# Nanobody variants at the loop and helical face of ClpS

This site on ClpS, the Clp protease adapter protein of *Neisseria meningitidis* serogroup B, posed a mixed chemical problem. A nanobody had to cover methionines and valines on the helices while satisfying the backbone and acidic side chains of an adjoining polar loop.

Target sequence: MTAQHQSDTLLHRLNTLPPKRYGVFLLNDDYTTMEFVVEILTEIFMLGQEQAVAVMLLVHHEGKGLCGTYTRDIAQTKQQQVMQRAKAEGHPLQCIVEEI

Starting nanobody: QVQLQESGGGLVQAGGSLRLSCTTSGFTMLLARLSWFRQAPGEEREFVGAIRWLDGSTDYADSVEGRFTISRDNAKNTFYLQMNSLKTEDTAVYYCAREKLRLGVPDDKYNPYVWGQGTQVTVSS

This is the structural model for those sequences.
Amino acid sequence: MTAQHQSDTLLHRLNTLPPKRYGVFLLNDDYTTMEFVVEILTEIFMLGQEQAVAVMLLVHHEGKGLCGTYTRDIAQTKQQQVMQRAKAEGHPLQCIVEEI
Amino acid sequence: QVQLQESGGGLVQAGGSLRLSCTTSGFTMLLARLSWFRQAPGEEREFVGAIRWLDGSTDYADSVEGRFTISRDNAKNTFYLQMNSLKTEDTAVYYCAREKLRLGVPDDKYNPYVWGQGTQVTVSS
């Protein structure tokens, strides 16, 4: 096995590993309205109304709530969409992406 | 546009009862928390009680606990304040309000942002 073959084999194994999963989370603050959070969860994360209320209440009570789990590129896109909407409507809501 | 309108105020003897109504329009009720406040002459508005629309749970100020009851009628978008065992110190203008619910604000902090016009309750001795 040449060094080129071992390098090609390693690259193949890396390319076939399951994609890493990332959680998208909302963080608590004292100024964002609960209604805006539910709107974000339903419109950006496609949660049903009852689930969106449940996640919002987790943010309210626990400080942090999981909105969904995605591949990295999708998670970052969701985060950017949240941050753009929050800025446009004047909410200090923070959205983070964490590997899980 | 959120709108609230009180009714049912009047003159009543001490020890008597009175029922106030608040009719609401222009908002989705799912996350609504609706409240009653009162204001005596020369005083700040004082919290009386609140109801969460979703599950009907209620909270009351200590001064009215056991005497006042808040209830709702989902079909009419209306909630009520039943006032029993009235005292002269209950004399006030009573306002219904919708609460602004903010993500990190504790559940026992009330932040009314839309008010009705008020209804006078006068309790005579």
């Amino acid at each position: 096995m040449t060094a080129q073959h071992q390098s090609d084999t390693l690259l193949h194994r890396l390319n076939t590993l399951p994609p890493k999963r990332y959680g998208v989370f909302l963080l608590n603050d004292d100024y964002t309205t609960m209604e805006f959070v539910v709107e974000i969860l339903t419109e950006i994360f496609m949660l049903g109304q009852e689930q969106a209320v449940a996640v919002m209440l987790l943010v309210h009570h626990e400080g942090k709530g999981l909105c969904g789990t995605y591949t990295r590129d999708i998670a970052q896109t969701k985060q950017q969409q949240v941050m753009q909407r929050a800025k446009a409507e004047g909410h200090p809501l923070q959205c983070i992406v964490e590997e899980i | 546009q959120v709108q609230l309108q009180e009714s049912g105020g009047g003159l009543v003897q001490a020890g008597g009862s009175l029922r106030l109504s608040c009719t609401t329009s222009g908002f989705t009720m799912l996350l609504a928390r609706l409240s009653w406040f009162r204001q005596a002459p020369g005083e700040e508005r004082e919290f009386v009680g609140a109801i969460r629309w979703l599950d009907g749970s209620t909270d009351y100020a200590d001064s009215v606990e056991g005497r006042f009851t808040i209830s709702r009628d989902n079909a009419k978008n209306t909630f009520y304040l039943q006032m029993n065992s009235l005292k002269t110190e209950d004399t006030a203008v009573y306002y219904c309000a919708r609460e602004k619910l903010r993500l990190g604000v504790p559940d026992d902090k009330y932040n009314p942002y839309v008010w009705g016009q008020g209804t006078q309750v006068t309790v005579s001795s």

Numbering is sequential along each chain and follows no antibody scheme. All structures and binding outcomes were computed, and none was tested experimentally. Each design was compared with its parent, the best sequence up to that point, and substitutions were carried forward only where stated.

## CDR3 along the target loop

With L101H+L103N+G104R introduced, predicted affinity fell sharply. In the parent, binder L101 and L103 made backbone hydrogen bonds to target M34 and T32, the L103 side chain lay against target V37, M56 and V59, and binder G104 bonded to target N28 and D29. The variant could not be placed reliably, so its contacts and the share of each substitution remained unknown.

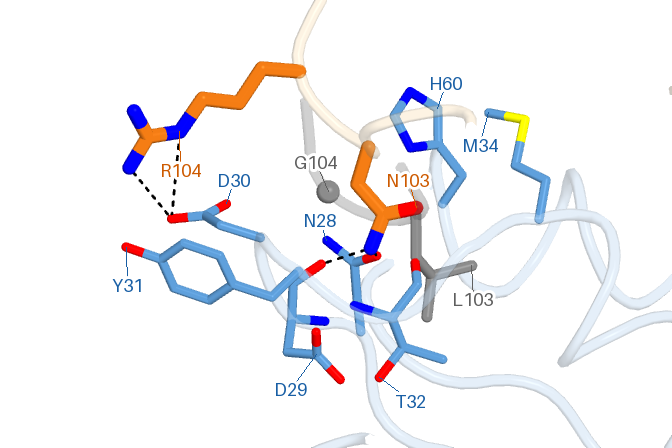
L103N+G104R near target N28 to T32, M34 and H60, with old side chains gray, new ones orange and target residues blue. Each close-up shows one of several predicted models, with close polar atoms joined by dashes; the discussion ignores those that don't recur across predictions.

Against the parent, L30H+R102L+V105H lost on predicted affinity. Binder R102 had rested on target D30 and Y31 and bonded to the Y31 backbone, whereas leucine, which lacks a side-chain donor, touched only target T33. Binder H30 added target V53 and H105 bonded to the target D30 backbone, apparently without compensating.

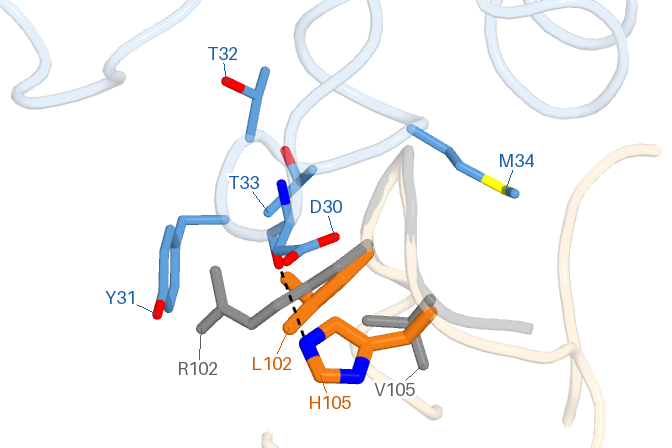
R102L+V105H beside target D30 to M34.

When L30Y+R102M+D107Y was introduced, modelled binding weakened. Binder Y30 reached target V53, but methionine at 102 again traded the arginine's contacts for target T33, and Y107 lost the hydrogen bond to target H60. The shared loss of arginine suggested a role for it, although neither design isolated it.

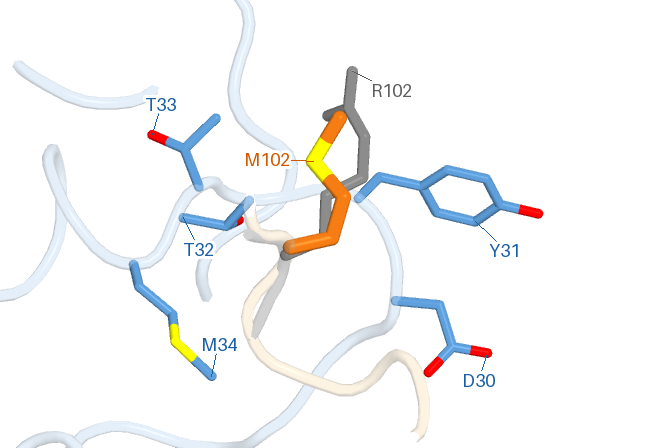
R102M beside target D30 to M34.

The likely effect of D107S was weaker predicted binding, though this result was uncertain. Binder D107 had hydrogen-bonded to target H60, while the shorter, neutral serine found no lasting partner, perhaps because it could not span the gap.

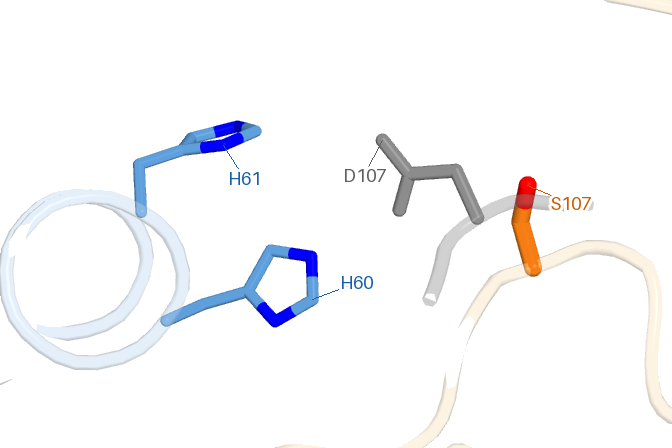
D107S near target H60 and H61.

## The helical face and the flanks of CDR3

With T28L introduced in CDR1, computed affinity fell. The threonine had made no persistent contact, and leucine reached target E35 and Q49. However, binder L30 left target Q49 and binder D107 lost its bond to target H60, suggesting that the new packing came with an unfavorable shift in pose.

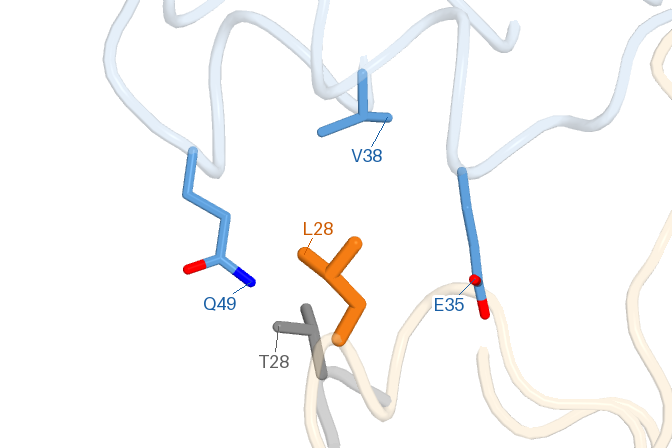
T28L near target E35, V38 and Q49, with the old binder superimposed on the new pose.

Against the parent, D107S+P112G lost heavily on predicted affinity. The bond from binder 107 to target H60 disappeared, as did that from binder G104 to target N28, while binder F27 settled on the helices. Neither residue at binder 112 engaged the target, but the loss exceeded that of D107S alone, so glycine may have loosened a loop that proline had restrained.

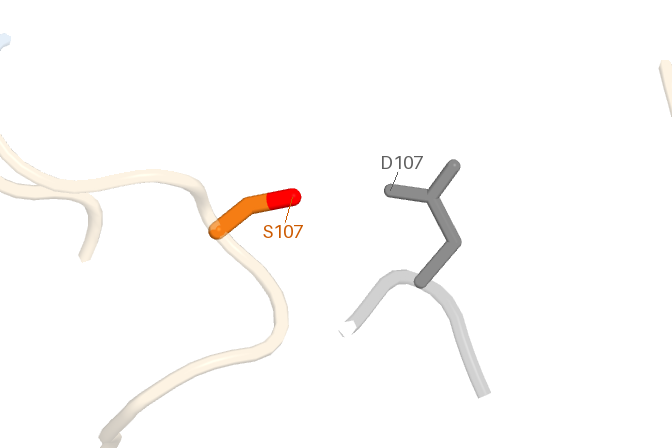
D107S, with the old binder superimposed on the new pose and no target residue close enough to draw.

When T28L+W53G was introduced, predicted binding improved, and this design became the parent. Binder L28 touched target Q49, binder L30 moved to target V53, and binder L31 and L54 gained target M34, although the D107 bond was lost. CDR2 position 53 held no stable contact before or after. Since T28L alone had been unfavorable, removing the bulky tryptophan plausibly let the neighboring leucines settle around the methionine.

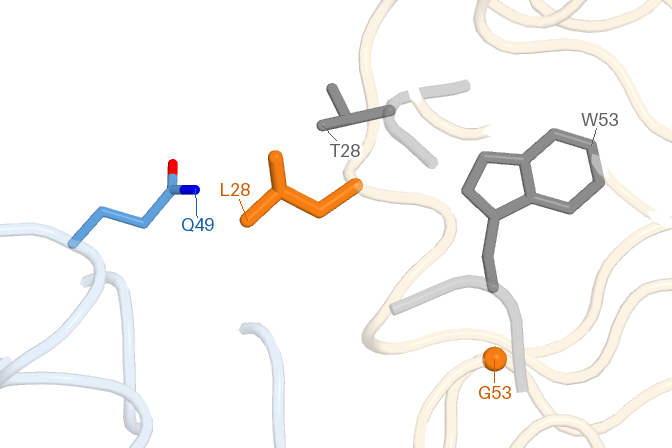
T28L+W53G with target Q49.

The expected effect of K100P+V105Y+N111P was stronger binding, and all three substitutions were carried forward. Binder P100 kept the lysine's contact with target T33 but gave up its salt bridge to target E35. Binder Y105 lay against target M34 and H60, whereas valine had touched target D30. Binder 111 stayed off the target, and the L28 backbone gained a bond to target E35. The prolines may have stiffened CDR3, but individual contributions were unresolved.

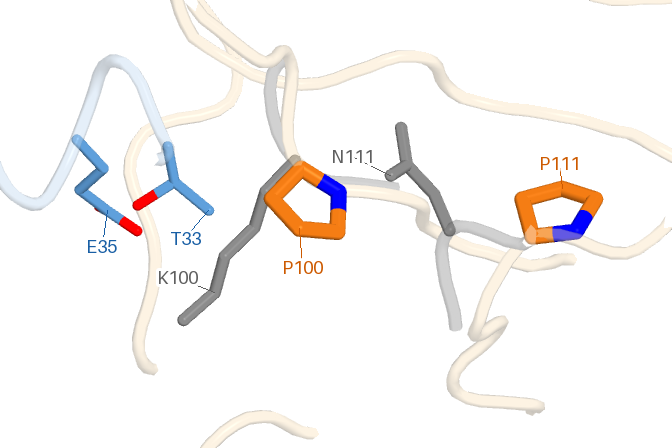
K100P+N111P with target T33 and E35.

## CDR1 near target E35

With A32Y introduced, predicted affinity held steady. Unlike alanine, the tyrosine contacted and hydrogen-bonded to target E35. That glutamate lost its bond to the binder L28 backbone and its salt bridge to binder R98, so the exchange of partners seemingly cancelled out.

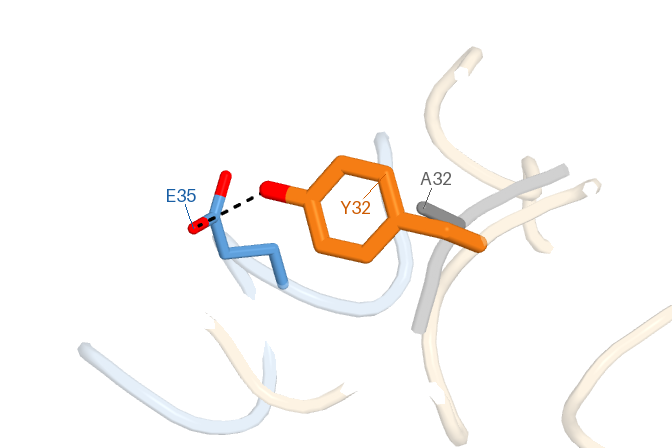
A32Y beside target E35.

Against the parent, R33D lost on computed affinity. Neither side chain held a target contact, and the small changes elsewhere did not clearly explain the result. Reversing a positive charge may have been unfavorable opposite an acidic site.

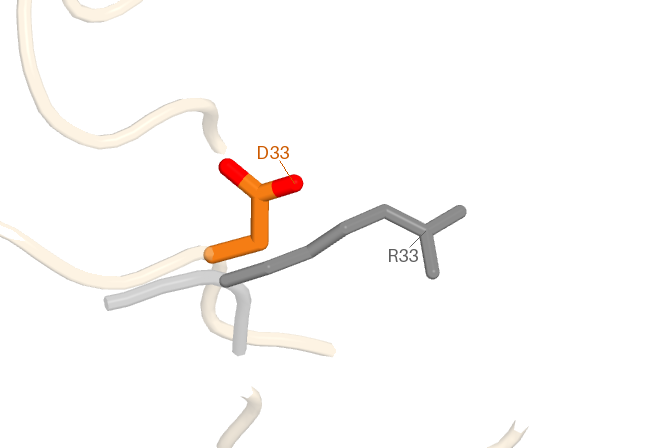
R33D, with no target residue close enough to draw.

## The CDR3 tip and its surroundings

When G104N was introduced, modelled binding weakened. Glycine had made backbone-to-backbone bonds with target D29 and D30. Asparagine bonded to target N28 and D30 instead, while binder L28 and L31 lost contact with target E35. The turn probably favored a backbone shape most accessible to glycine.

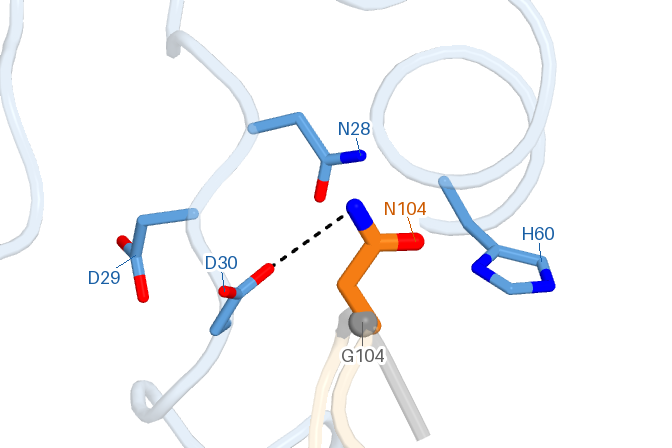
G104N among target N28, D29, D30 and H60.

The predicted effect of A32Y+Y105V was neither stronger nor weaker binding. Binder Y32 again displaced L28 and R98 as partners of target E35, while V105 left target M34 and H60 and only grazed target D30. As A32Y alone had also tied, tyrosine at 105 appeared dispensable in this background.

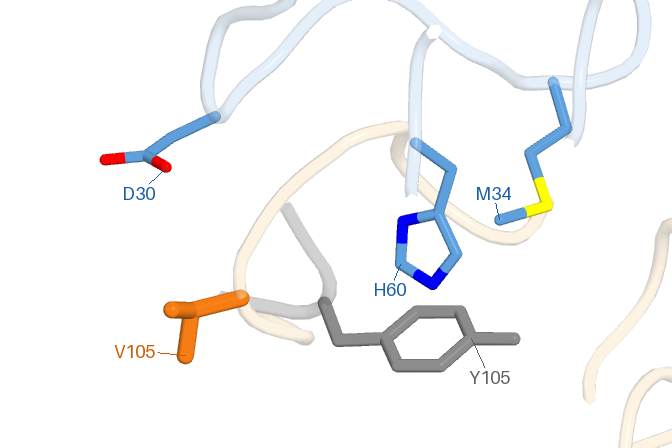
Y105V near target D30, M34 and H60.

With L103F+P106M introduced, computed affinity fell steeply. Binder F103 retained the leucine's contacts and added packing against target D30, M34 and H60, while M106 touched target Y31 as proline had. Backbone bonds from binder G104 to target D29 and binder L28 to target E35 were lost. The ring may have crowded the site, or losing proline may have relaxed the loop.

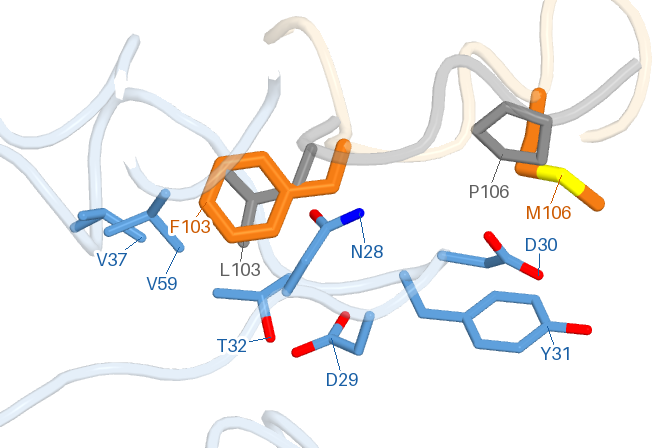
L103F+P106M with target N28 to T32, V37 and V59.

Against the parent, L28R+R102H lost on predicted affinity. Binder R28 added a salt bridge to target E35, but binder R98 lost its own. Binder H102 touched target Y31 and T33 just as arginine had, so the contacts offered no clear explanation, although replacing R102 again coincided with a loss.

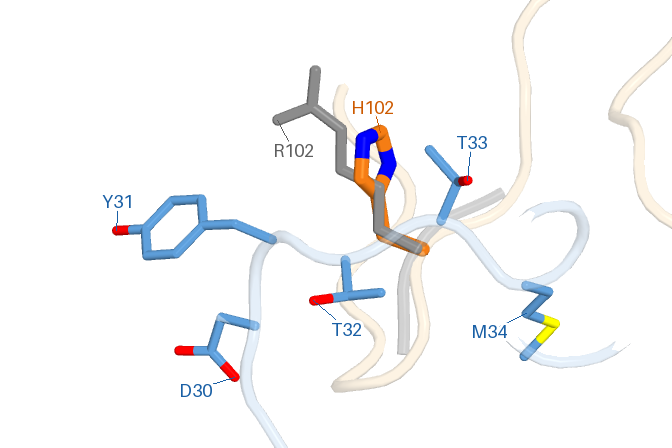
R102H beside target D30 to M34.

When P106T+D108T was introduced, modelled binding was essentially unchanged. Binder T106 kept the proline's contact with target Y31 and added a bond to the target D30 backbone, while binder 108 remained unengaged. Loss of the bond between binder L28 and target E35 may have offset the gain. Proline at 106 was replaceable here, which pointed tentatively to L103F in the earlier steep loss.

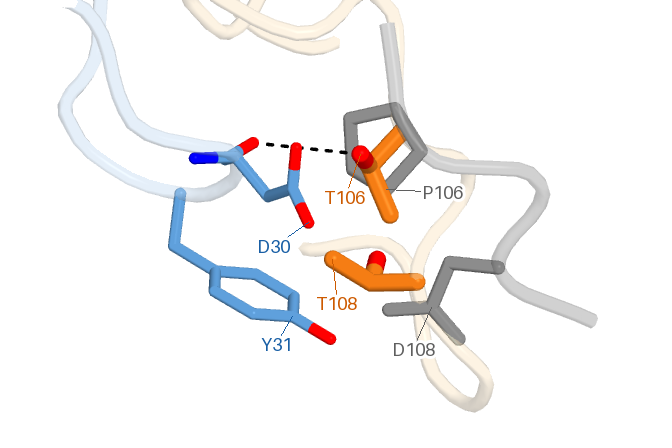
P106T+D108T near target D30 and Y31.

## The rim of the interface

The expected effect of L30R+Y105V+P111N was weaker binding. Binder R30 kept the leucine's contact with target V53 and formed a salt bridge to target E50. Binder V105 exchanged target M34 and H60 for D30, and N111, unlike proline, brushed target T33. Restoring these two starting residues in CDR3 may have outweighed any benefit of the charge pair.

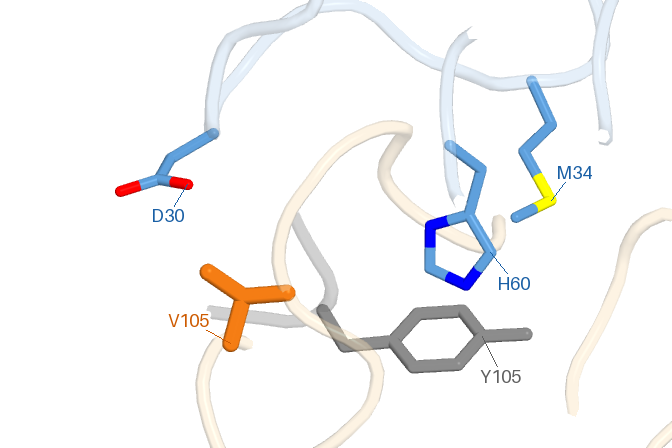
Y105V with target D30, M34 and H60.

With L30R+A32Y+Y105V introduced, predicted affinity held steady. Binder R30 again paired with target E50, binder Y32 took over target E35, and the V105 backbone bonded to target D30. Because A32Y+Y105V had also tied, the salt bridge seemed to add little. The contrast with the preceding design could reflect keeping P111, adding Y32, or both.

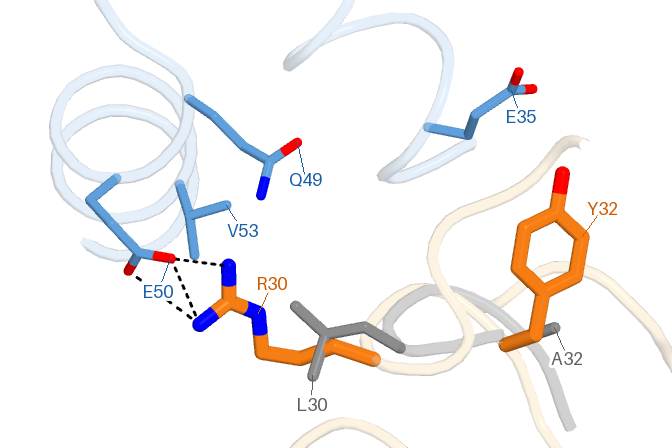
L30R+A32Y near target E35, Q49, E50 and V53.

## CDR3 between target M34 and H60

Against the parent, R33D+L101V+Y105G lost heavily on computed affinity. Binder V101 preserved the leucine's backbone bond and packing with target M34, but G105 left that methionine and scarcely reached target H60. Binder D107 also approached the like-charged target D30. Lost packing and repulsion may have compounded the penalty seen with R33D alone.

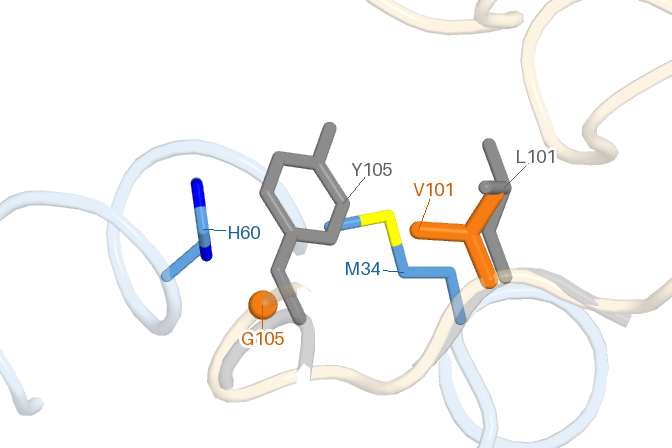
L101V+Y105G with target M34 and H60.

When L103Q was introduced, predicted binding improved slightly, and the substitution was kept. Glutamine preserved the backbone bonds to target T32 and H60 and the packing against target V37 and M56. It gave up target D29 and V59, but gained contact with target M34 and hydrogen bonds to target N28. Its methylenes and terminal amide plausibly suited a hydrophobic recess with a polar edge.

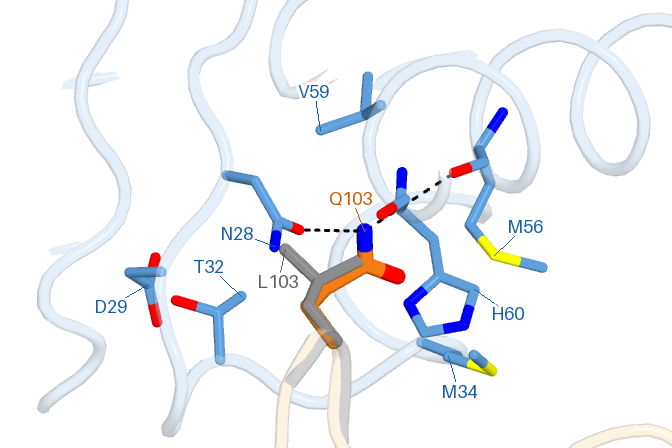
L103Q among target N28, D29, T32, M34, M56, V59 and H60.

## The whole interface

The best design carried T28L+W53G+K100P+L103Q+V105Y+N111P. It ranked far above the start in predicted binding, and its interface was modelled with confidence.

Final nanobody: QVQLQESGGGLVQAGGSLRLSCTTSGFLMLLARLSWFRQAPGEEREFVGAIRGLDGSTDYADSVEGRFTISRDNAKNTFYLQMNSLKTEDTAVYYCAREPLRQGYPDDKYPPYVWGQGTQVTVSS

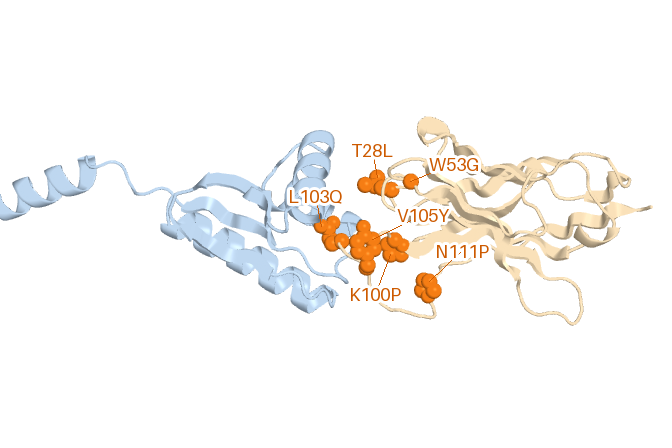
The final complex, with the target pale blue, the binder pale orange and side chains that differ from the start as orange spheres.

The predictions favored a CDR3 whose residues 101 to 105 hydrogen-bonded through their backbone to the target loop, M34 and H60. The preferred side chains were leucine at 101, arginine at 102 against target Y31, glutamine or leucine at 103, and glycine at 104. Binder leucines 30, 31 and 54 covered the target helices, apparently helped by glycine at binder 53, while binder R98 and the L28 backbone engaged target E35. Binder P100, Y105 and P111 were favored as a group.

The predictions argued against aspartate at binder 33 and asparagine at 104. Less directly, through combined substitutions, they also disfavored phenylalanine at 103, glycine at 112 and replacement of R102. New side-chain partners for target E35 or E50 brought no evident gain in predicted affinity.